A phenylalanine on a loop is the landmark of this site, with a strand bearing a leucine and two lysines close by. The target is the RelE protein from Nitrosopumilaceae, possibly a single domain of it, and the binder is a nanobody of 126 residues. The complexes here were modelled, and every binding outcome was a prediction drawn from those models, with nothing measured.

The target sequence: MKWTAIWSPRAQIELDKLPPEDIKRILKKTDDVEENPFLYLERLINSPFFKFRVGYYRIIVDVVNDKLMLHLLKVKKRSRVYD

The starting nanobody: QVQLVESGGGLVQAGGSLRLSCAASGNIHDIISMGWYRQTPGSQRELVATILLVGDFAAGNTNYVDSVKGRFTISGDNAKNTVYLQMSSLKPEDTAVYYCNLIEDDDYGDDLDNYWGQGTQVTVSS

Predicted starting complex, target first:
């Protein structure tokens, strides 16, 4: 089955602010998720939404099963990453 | 935290209409979705309708359970943090307590925050 990931306008803005290397890694992972979403998507607790991980980033996803679409709603970085 | 207040429930004859409203207040950060669920005694809460408030996706902006498609319409007002459910062609089977739901991202942790209202009774007489 072929799934299509679509970035919301807001999520695209968030993505574009990231370091170029992180953007590249997120986009590459998004391609993998499109090929086989069930390998990477984790359901968020007490919600109909999913996420997938790329390093310290989480991408929030709304899965539209009847259209084989993945709506990428938000790019989230852990706010408590300490280095 | 976030408070949800439902209104617009009541008693209506079959074939009638009702409009539910849910206003969110309190310390709201970044709303992802709002929606309506319903529950009858002895059953789990059932999704009725949801609306995404994060983005503008034409194909994925609203979602409905099959039994209400064509009869119920969810809409939202982002400026008022309010969601509405217009219910038409009501059937006795629509009798339930209707709960407002809000899902938000507060930028902490790995999960989203999920809030529920107290519920409003909808009763459809035959």
């Amino acid at each position: 089955m072929k799934w299509t990931a679509i970035w919301s306008p807001r999520a695209q803005i968030e993505l574009d602010k990231l370091p170029p290397e992180d953007i590249k890694r997120i986009l590459k992972k998004t391609d993998d998720v499109e090929e086989n979403p069930f390998l990477y998507l984790e359901r968020l607790i007490n919600s109909p939404f999913f996420k997938f991980r790329v390093g310290y980033y989480r991408i929030i996803v709304d899965v539209v099963n009847d259209k084989l679409m993945l709506h990428l709603l938000k790019v989230k970085k852990r706010s408590r990453v300490y280095d | 935290q976030v408070q949800l207040v439902e209104s617009g429930g009541g008693l209506v004859q079959a074939g009638g209409s009702l409009r539910l409203s849910c206003a969110a207040s309190g310390n709201i950060h970044d709303i992802i979705s709002m929606g309506w669920y319903r529950q009858t005694p002895g059953s789990q809460r059932e999704l009725v309708a949801t609306i995404l408030l994060v983005g503008d996706f034409a194909a994925g902006n609203t979602n409905y359970v099959d039994s209400v498609k064509g009869r119920f319409t969810i809409s939202g007002d982002n400026a008022k943090n309010t969601v509405y459910l217009q219910m038409s062609s009501l059937k006795p089977e629509d009798t339930a307590v209707y709960y407002c739901n809000l899902i938000e991202d507060d930028d902490y942790g790995d999960d989203l925050d999920n809030y529920w209202g107290q519920g409003t009774q909808v009763t459809v007489s035959s």

Residues are numbered sequentially along each chain, without an antibody numbering scheme. That phenylalanine is the target's F49, and the starting nanobody gathered I32 and S33 from CDR1, L52 from CDR2, and I103 and L112 from CDR3 around it. Its aspartates faced the target's R10, R53, R58, K74 and K76. A script chose the mutations, always in the binder. Each variant was built on the best design so far and compared with it, and mutations were carried forward only when the variant ranked better.

## Positions 103 and 109

We begin in CDR3, with I to S at position 103 and G to Y at position 109. I103 had rested on the target's S47, P48 and F49, while G109 made a backbone hydrogen bond to target K76. The variant ranked far worse, and no reliable pose emerged. Serine offers little nonpolar surface, and tyrosine restricts a backbone that glycine leaves flexible, so either could have been responsible.

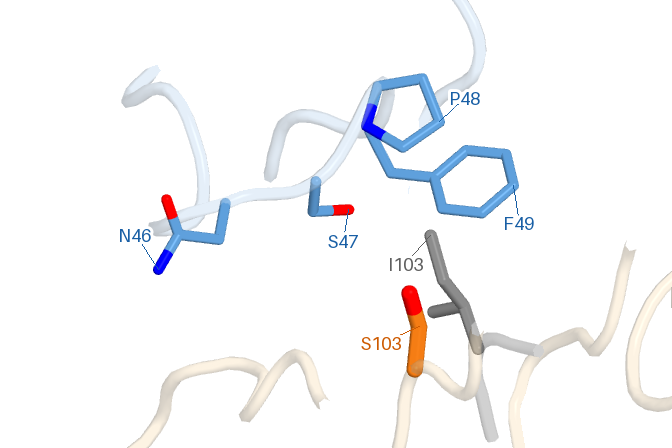
I to S at position 103 beside target S47, P48 and F49, with the old side chain gray, the new one orange and the target's residues blue. Dashes in these pictures mark polar contacts in a single prediction; the discussion ignores those that don't recur across predictions.

## Positions 107 and 112

Also in CDR3, D to Y at position 107 came with L to M at position 112. D107 had formed a salt bridge with target K74, and L112 lay against target L44 and F49. This pair scored below the starting design. Its binding mode was uncertain, leaving no way to separate the bulky new ring from the more flexible methionine.

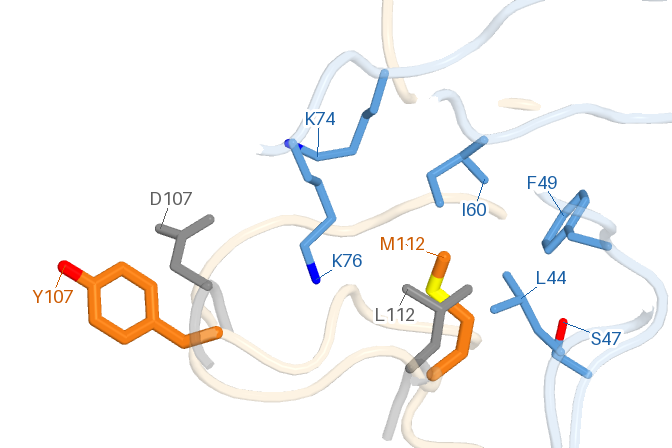
L to M at position 112 and D to Y at position 107, with target L44, F49, K74 and K76.

## Positions 30 and 105

Next came D to Y at position 30 in CDR1 and D to E at position 105 in CDR3. D30 had paired with the target's R10 and K74, and D105 with K74 and K76. Together they were expected to reduce affinity greatly. The model found no convincing placement; removing one charge and extending another may have upset the pairing around K74.

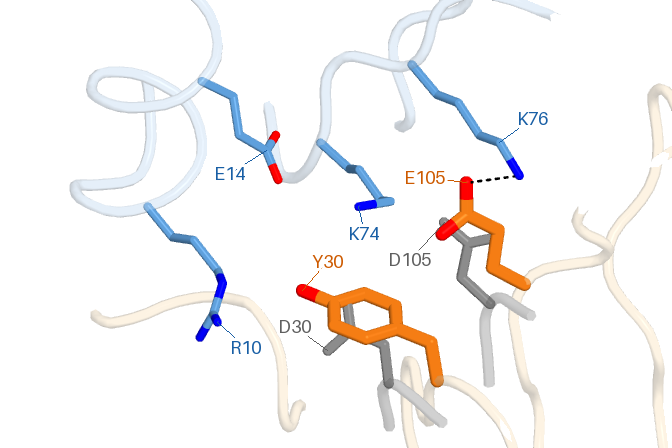
D to E at position 105 and D to Y at position 30, with target R10, E14, K74 and K76.

## Positions 103 and 110

This variant combined I to K at position 103, which sat on the target's F49 loop, with D to N at position 110, which bridged to target R53 and R58. It was computed to be highly unfavorable, and its pose was unresolved. Both mutations made CDR3 less negative, plausibly a poor match for such a basic surface.

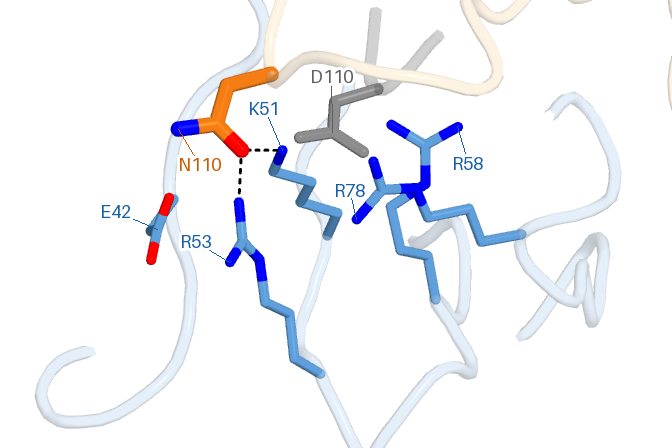
D to N at position 110, with target K51, R53, R58 and R78.

## Position 104

E to F at position 104 changed a CDR3 residue that had no lasting contact with the target. The variant ranked better and became the best design so far. The phenylalanine made no steady contact either. Elsewhere, the binder's V54 left target L73, settled against S8 and formed a backbone-to-backbone hydrogen bond with R10, while binder D30 came near the like charge of target E14. Any benefit was presumably indirect, perhaps through the shape of the loop.

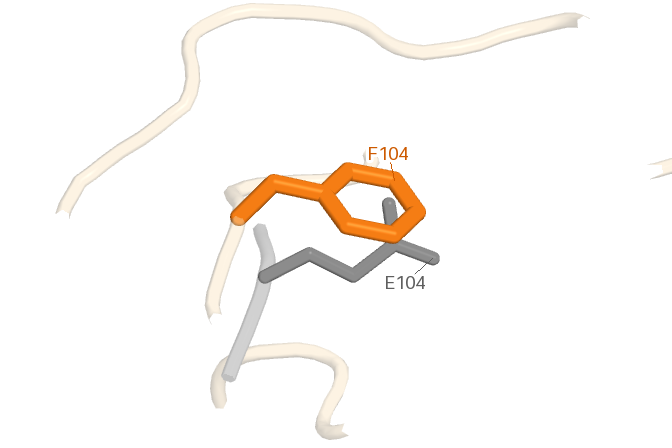
E to F at position 104, with no target residue close enough to be drawn.

## Position 53

In CDR2, L to M at position 53 replaced a residue whose backbone was hydrogen-bonded to target R10. It was expected to enhance affinity, so M53 joined F104. The bond persisted, binder V54 gained packing against R10, and binder D111 lost a backbone bond to target K76. Methionine may have helped seat its neighbor, although its own contacts did not explain the gain.

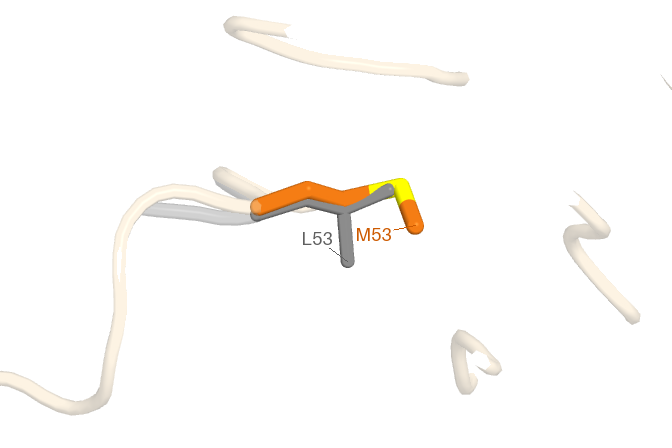
L to M at position 53, with no target residue near enough to be shown.

## Position 111

Now consider D to L at position 111 in CDR3. The aspartate had nestled against the target's L44, I45 and N46, hydrogen-bonding to the backbone of the latter two. The variant scored below the best design so far. Leucine made only a backbone bond to target K76, and binder N114 stopped packing on N46. A hydrocarbon side chain cannot accept hydrogen bonds, which probably loosened the hold on this loop.

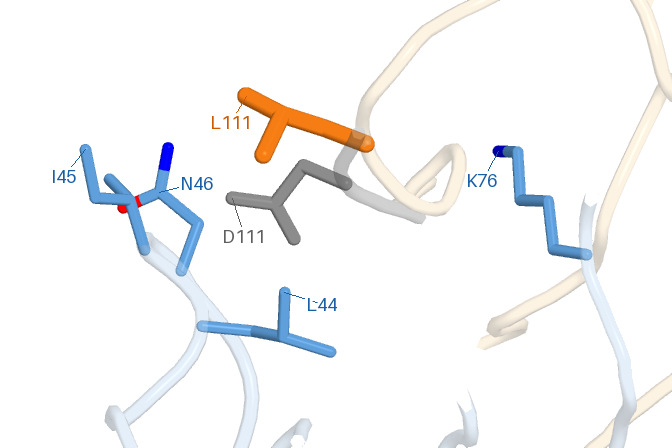
D to L at position 111, with target L44, I45, N46 and K76.

## Positions 52 and 107

L to I at position 52 in CDR2 accompanied D to S at position 107. L52 had lain against target F49 and L73, while D107 by now only grazed K76. The combination ranked worse. Isoleucine kept the same partners and serine had no steady one. Binder A59 and D111 gained backbone bonds to target H71 and K76, but I31 and M53 lost theirs to R10. Branching nearer the backbone may have shifted CDR2, though neither mutation was isolated.

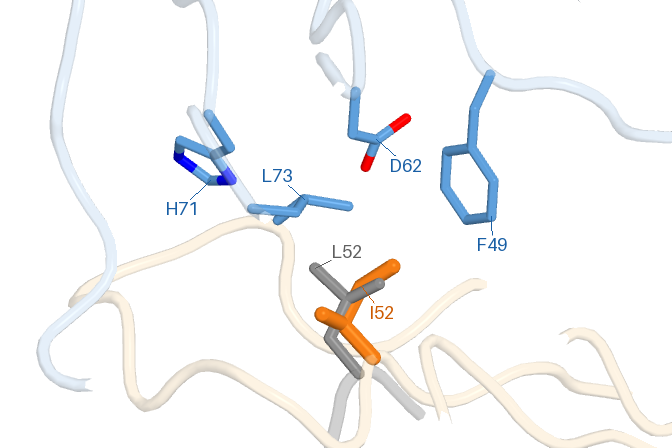
L to I at position 52, with target F49, D62, H71 and L73.

## Positions 57 and 107

F to L at position 57 in CDR2 was paired with D to G at position 107. F57 had covered the target's I6, S8, H71 and L73, and D107 merely brushed K76. The pair was computed to be favorable, and both were carried forward. Leucine touched just S8 and H71, glycine had no lasting contact, and binder D111 regained its backbone bond to target K76. A smaller side chain or a freer loop might have eased the fit, but the credit could not be divided.

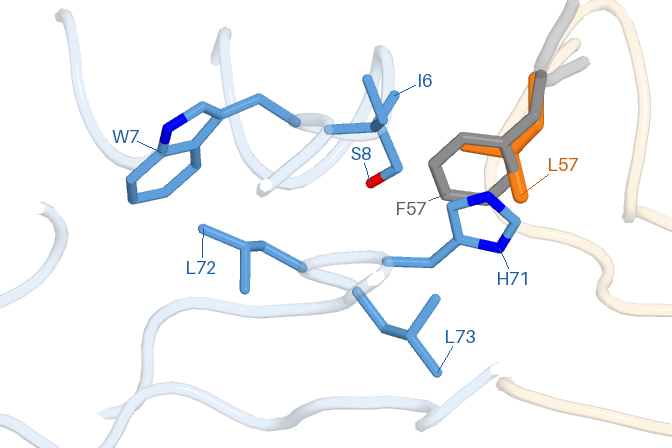
F to L at position 57, with target I6, S8, H71 and L73.

## Position 105

D to Y at position 105 altered the aspartate that packed against and formed salt bridges with target K74 and K76. A large reduction in affinity was expected. Tyrosine still lay against both lysines but could not balance their charge, the likeliest cause. Binder Y108 also lost its backbone bond to K76, and new salt bridges from binder D30 to target R10 and from D110 to K76 did not compensate.

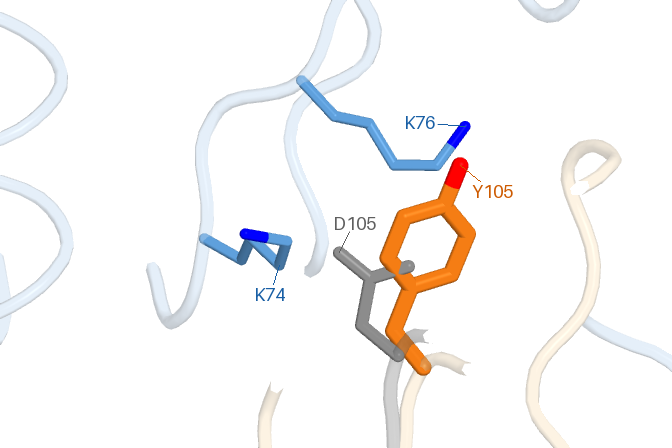
D to Y at position 105, with target K74 and K76.

## Positions 53 and 114

Here we had M to A at position 53 and N to S at position 114 in CDR3. M53 had its backbone bond to target R10, and N114 touched target N46 and hydrogen-bonded to its backbone. The variant scored far below the best design so far. Serine still touched N46 but lost the bond, and binder I31, A53 and V54 all lacked their bonds to R10. Shortening these side chains may have weakened both ends of the interface, in unknown proportions.

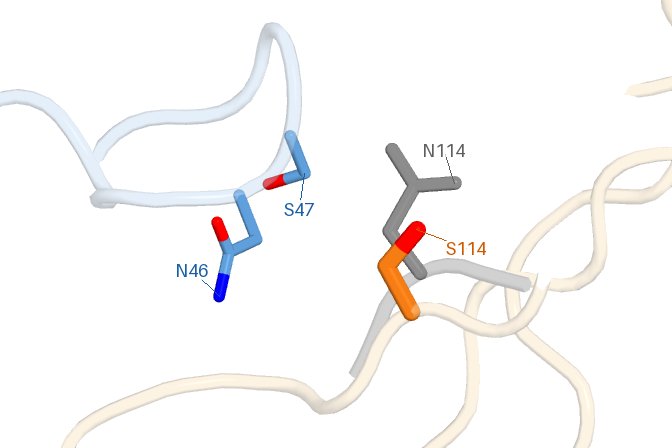
N to S at position 114, with target N46 and S47.

## Position 110

D to Q at position 110 changed a residue that lay against target R58 in a salt bridge, near the like charge of target D83. This ranked worse. Glutamine made only a backbone bond to target K76, while binder D111 traded its bond to I45 for a salt bridge with K51. Pairing with R58 was apparently worth more than relief from D83.

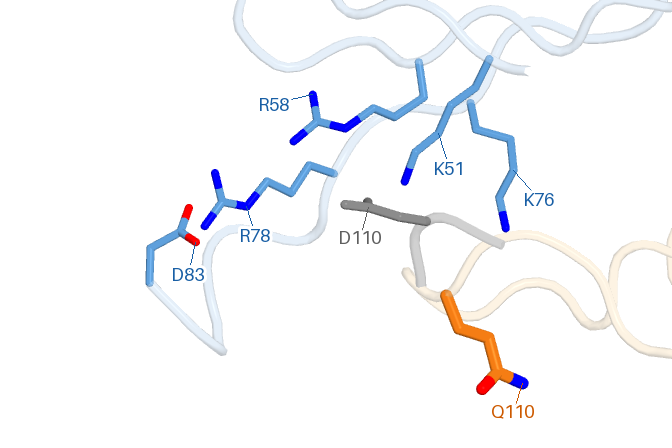
D to Q at position 110, with target K51, R58, K76 and D83.

## Positions 33 and 105

S to Y at position 33 in CDR1 came with D to N at position 105. S33 had touched target F49, and D105 bridged K74 and K76. The result was computed to be strongly unfavorable, with no dependable pose. Asparagine keeps the shape of aspartate without its charge, but crowding at F49 by the tyrosine was also plausible.

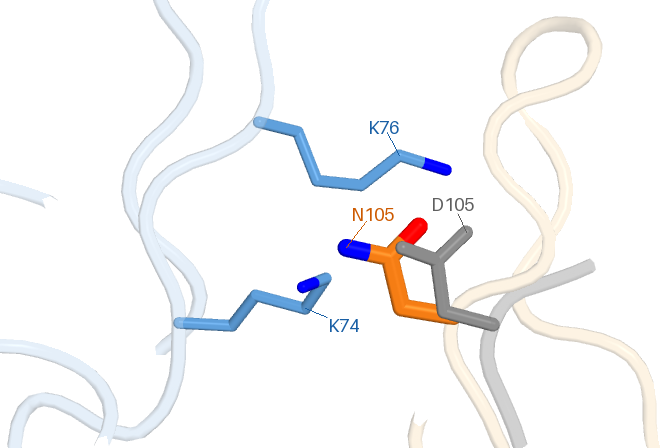
D to N at position 105 near target K74 and K76, with the variant laid onto the earlier design's pose.

## Position 54

V to L at position 54 in CDR2 added a single carbon. Valine had fitted among the target's S8, R10 and L73, its backbone bonded to that of R10. The variant ranked far worse. Leucine retained only L73, although binder D30 gained a salt bridge to R10. The longer side chain probably did not fit where the two backbones approached each other.

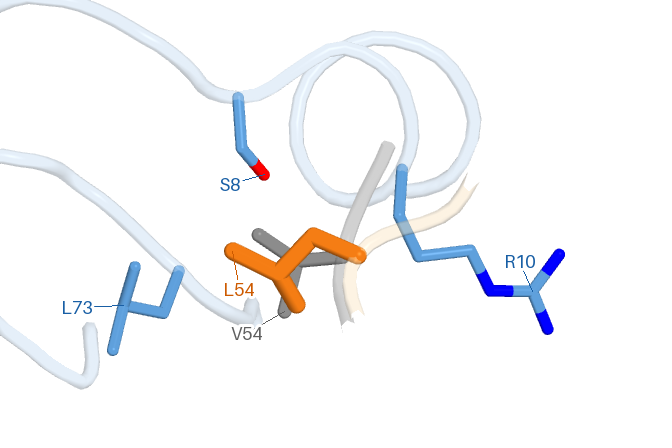
V to L at position 54, with target S8, R10 and L73.

## Position 111 in a new background

D to L at position 111 returned, now alongside L57 and G107. Here D111 touched target L44, bonded to the backbone of I45 and made its own backbone bond to K76. The mutation was expected to reduce affinity sharply. Only the K76 bond survived, and binder I103 and N114 lost packing on target S47 and N46. Despite new CDR2 contacts with target D62 and H71, this again suggested that the aspartate steadied CDR3 against the target's loop.

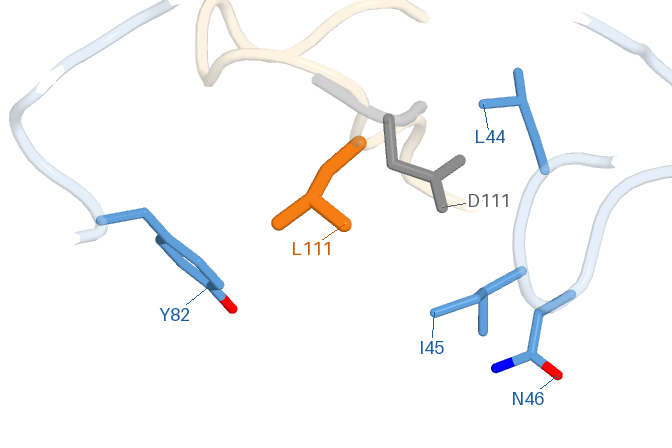
D to L at position 111, with target L44, I45, N46 and Y82.

## Threonine at position 111

D to T at position 111 put a small polar residue where aspartate had engaged target L44, I45 and K76. It scored below the best design so far. Threonine kept just the backbone bond to K76, and binder V54 and N114 lost packing on target R10 and N46. A hydroxyl seemed unable to stand in for the carboxylate.

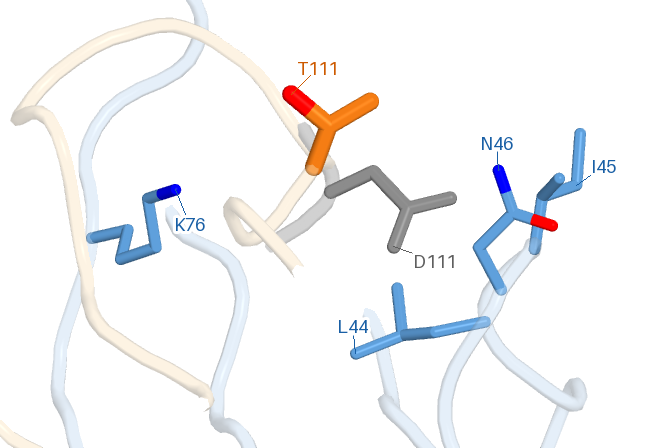
D to T at position 111, with target L44, I45, N46 and K76.

## Positions 32 and 110

I to F at position 32 in CDR1 was joined by D to E at position 110. I32 had rested on target F49 and K74, and D110 paired with R58. The variant ranked far worse. Yet phenylalanine additionally reached target I60 and L73, and glutamate bridged both K51 and R58. Meanwhile binder M53 and V54 lost their backbone bonds to R10, and D105 its packing on K74. One of the larger side chains, or both, may have pushed the binder out of register.

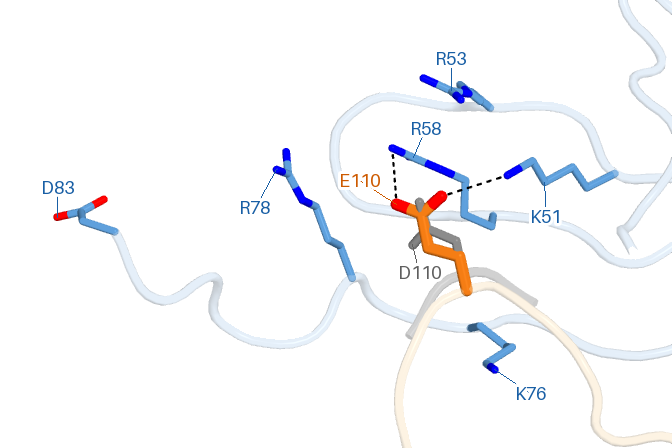
D to E at position 110, with target K51, R53, R58 and D83.

## Position 30

D to E at position 30 lengthened a residue that touched target R10, paired with K74 and sat near E14. It was computed to be unfavorable. Glutamate formed salt bridges with both R10 and K74 and remained near E14, while binder V54 lost its packing on R10. The extra reach may have drawn that arginine away from CDR2.

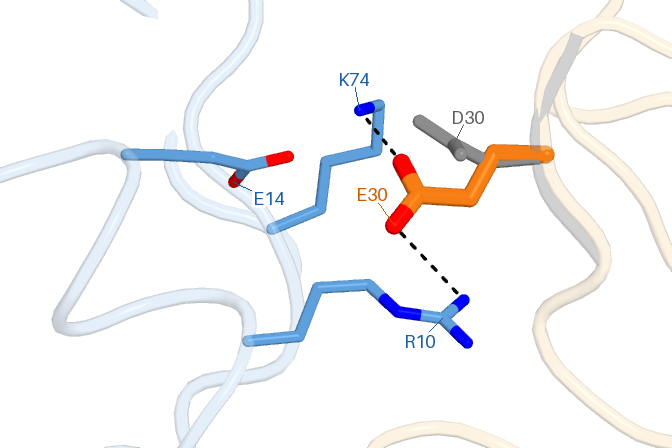
D to E at position 30, with target R10, E14 and K74.

## Proline at position 110

D to P at position 110 placed a rigid residue where aspartate had paired with target R58, close to D83. This was expected to reduce affinity. Proline only skimmed R58 and K76. Binder Y108 lost its backbone bond to K76, and D111 again exchanged target I45 for K51. As with glutamine, the missing charge probably mattered, perhaps compounded by a stiffer loop.

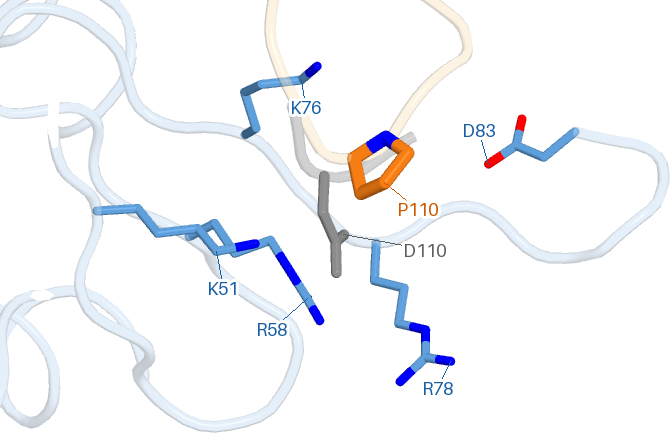
D to P at position 110, with target K51, R58, K76 and D83.

## What the predictions favor

The best design overall carried L to M at position 53, F to L at position 57, E to F at position 104 and D to G at position 107. It ranked far better than the start, and its interface was modelled with confidence.

Its sequence: QVQLVESGGGLVQAGGSLRLSCAASGNIHDIISMGWYRQTPGSQRELVATILMVGDLAAGNTNYVDSVKGRFTISGDNAKNTVYLQMSSLKPEDTAVYYCNLIFDDGYGDDLDNYWGQGTQVTVSS

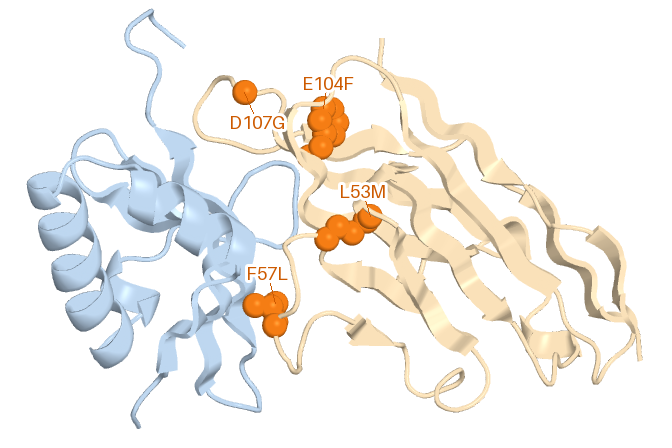
The whole final complex, with the target pale blue, the binder pale orange and the side chains that differ from the start as orange spheres.

The predictions favored short acidic side chains facing the target's basic residues: binder D105 at K74 and K76, D110 at R58, and D30 at K74. They also favored aspartate at position 111, bonded to the backbone of target I45, with N114 holding N46 nearby. The acids at positions 104 and 107 were dispensable.

Around target F49, the preferred design kept binder I32, L52, I103 and L112 as aliphatic packing, with a small S33, although these positions were only tested in pairs. At target R10, it relied on backbone bonds from binder I31, M53 and V54, with the compact valine preferred over leucine. Leucine sufficed at position 57, against target S8 and H71.

On this evidence, a designer should avoid neutralizing or lengthening the interface aspartates, and avoid adding bulk at position 54. Extra packing or another salt bridge was no guarantee of better predicted affinity when it came at the expense of the fit around R10.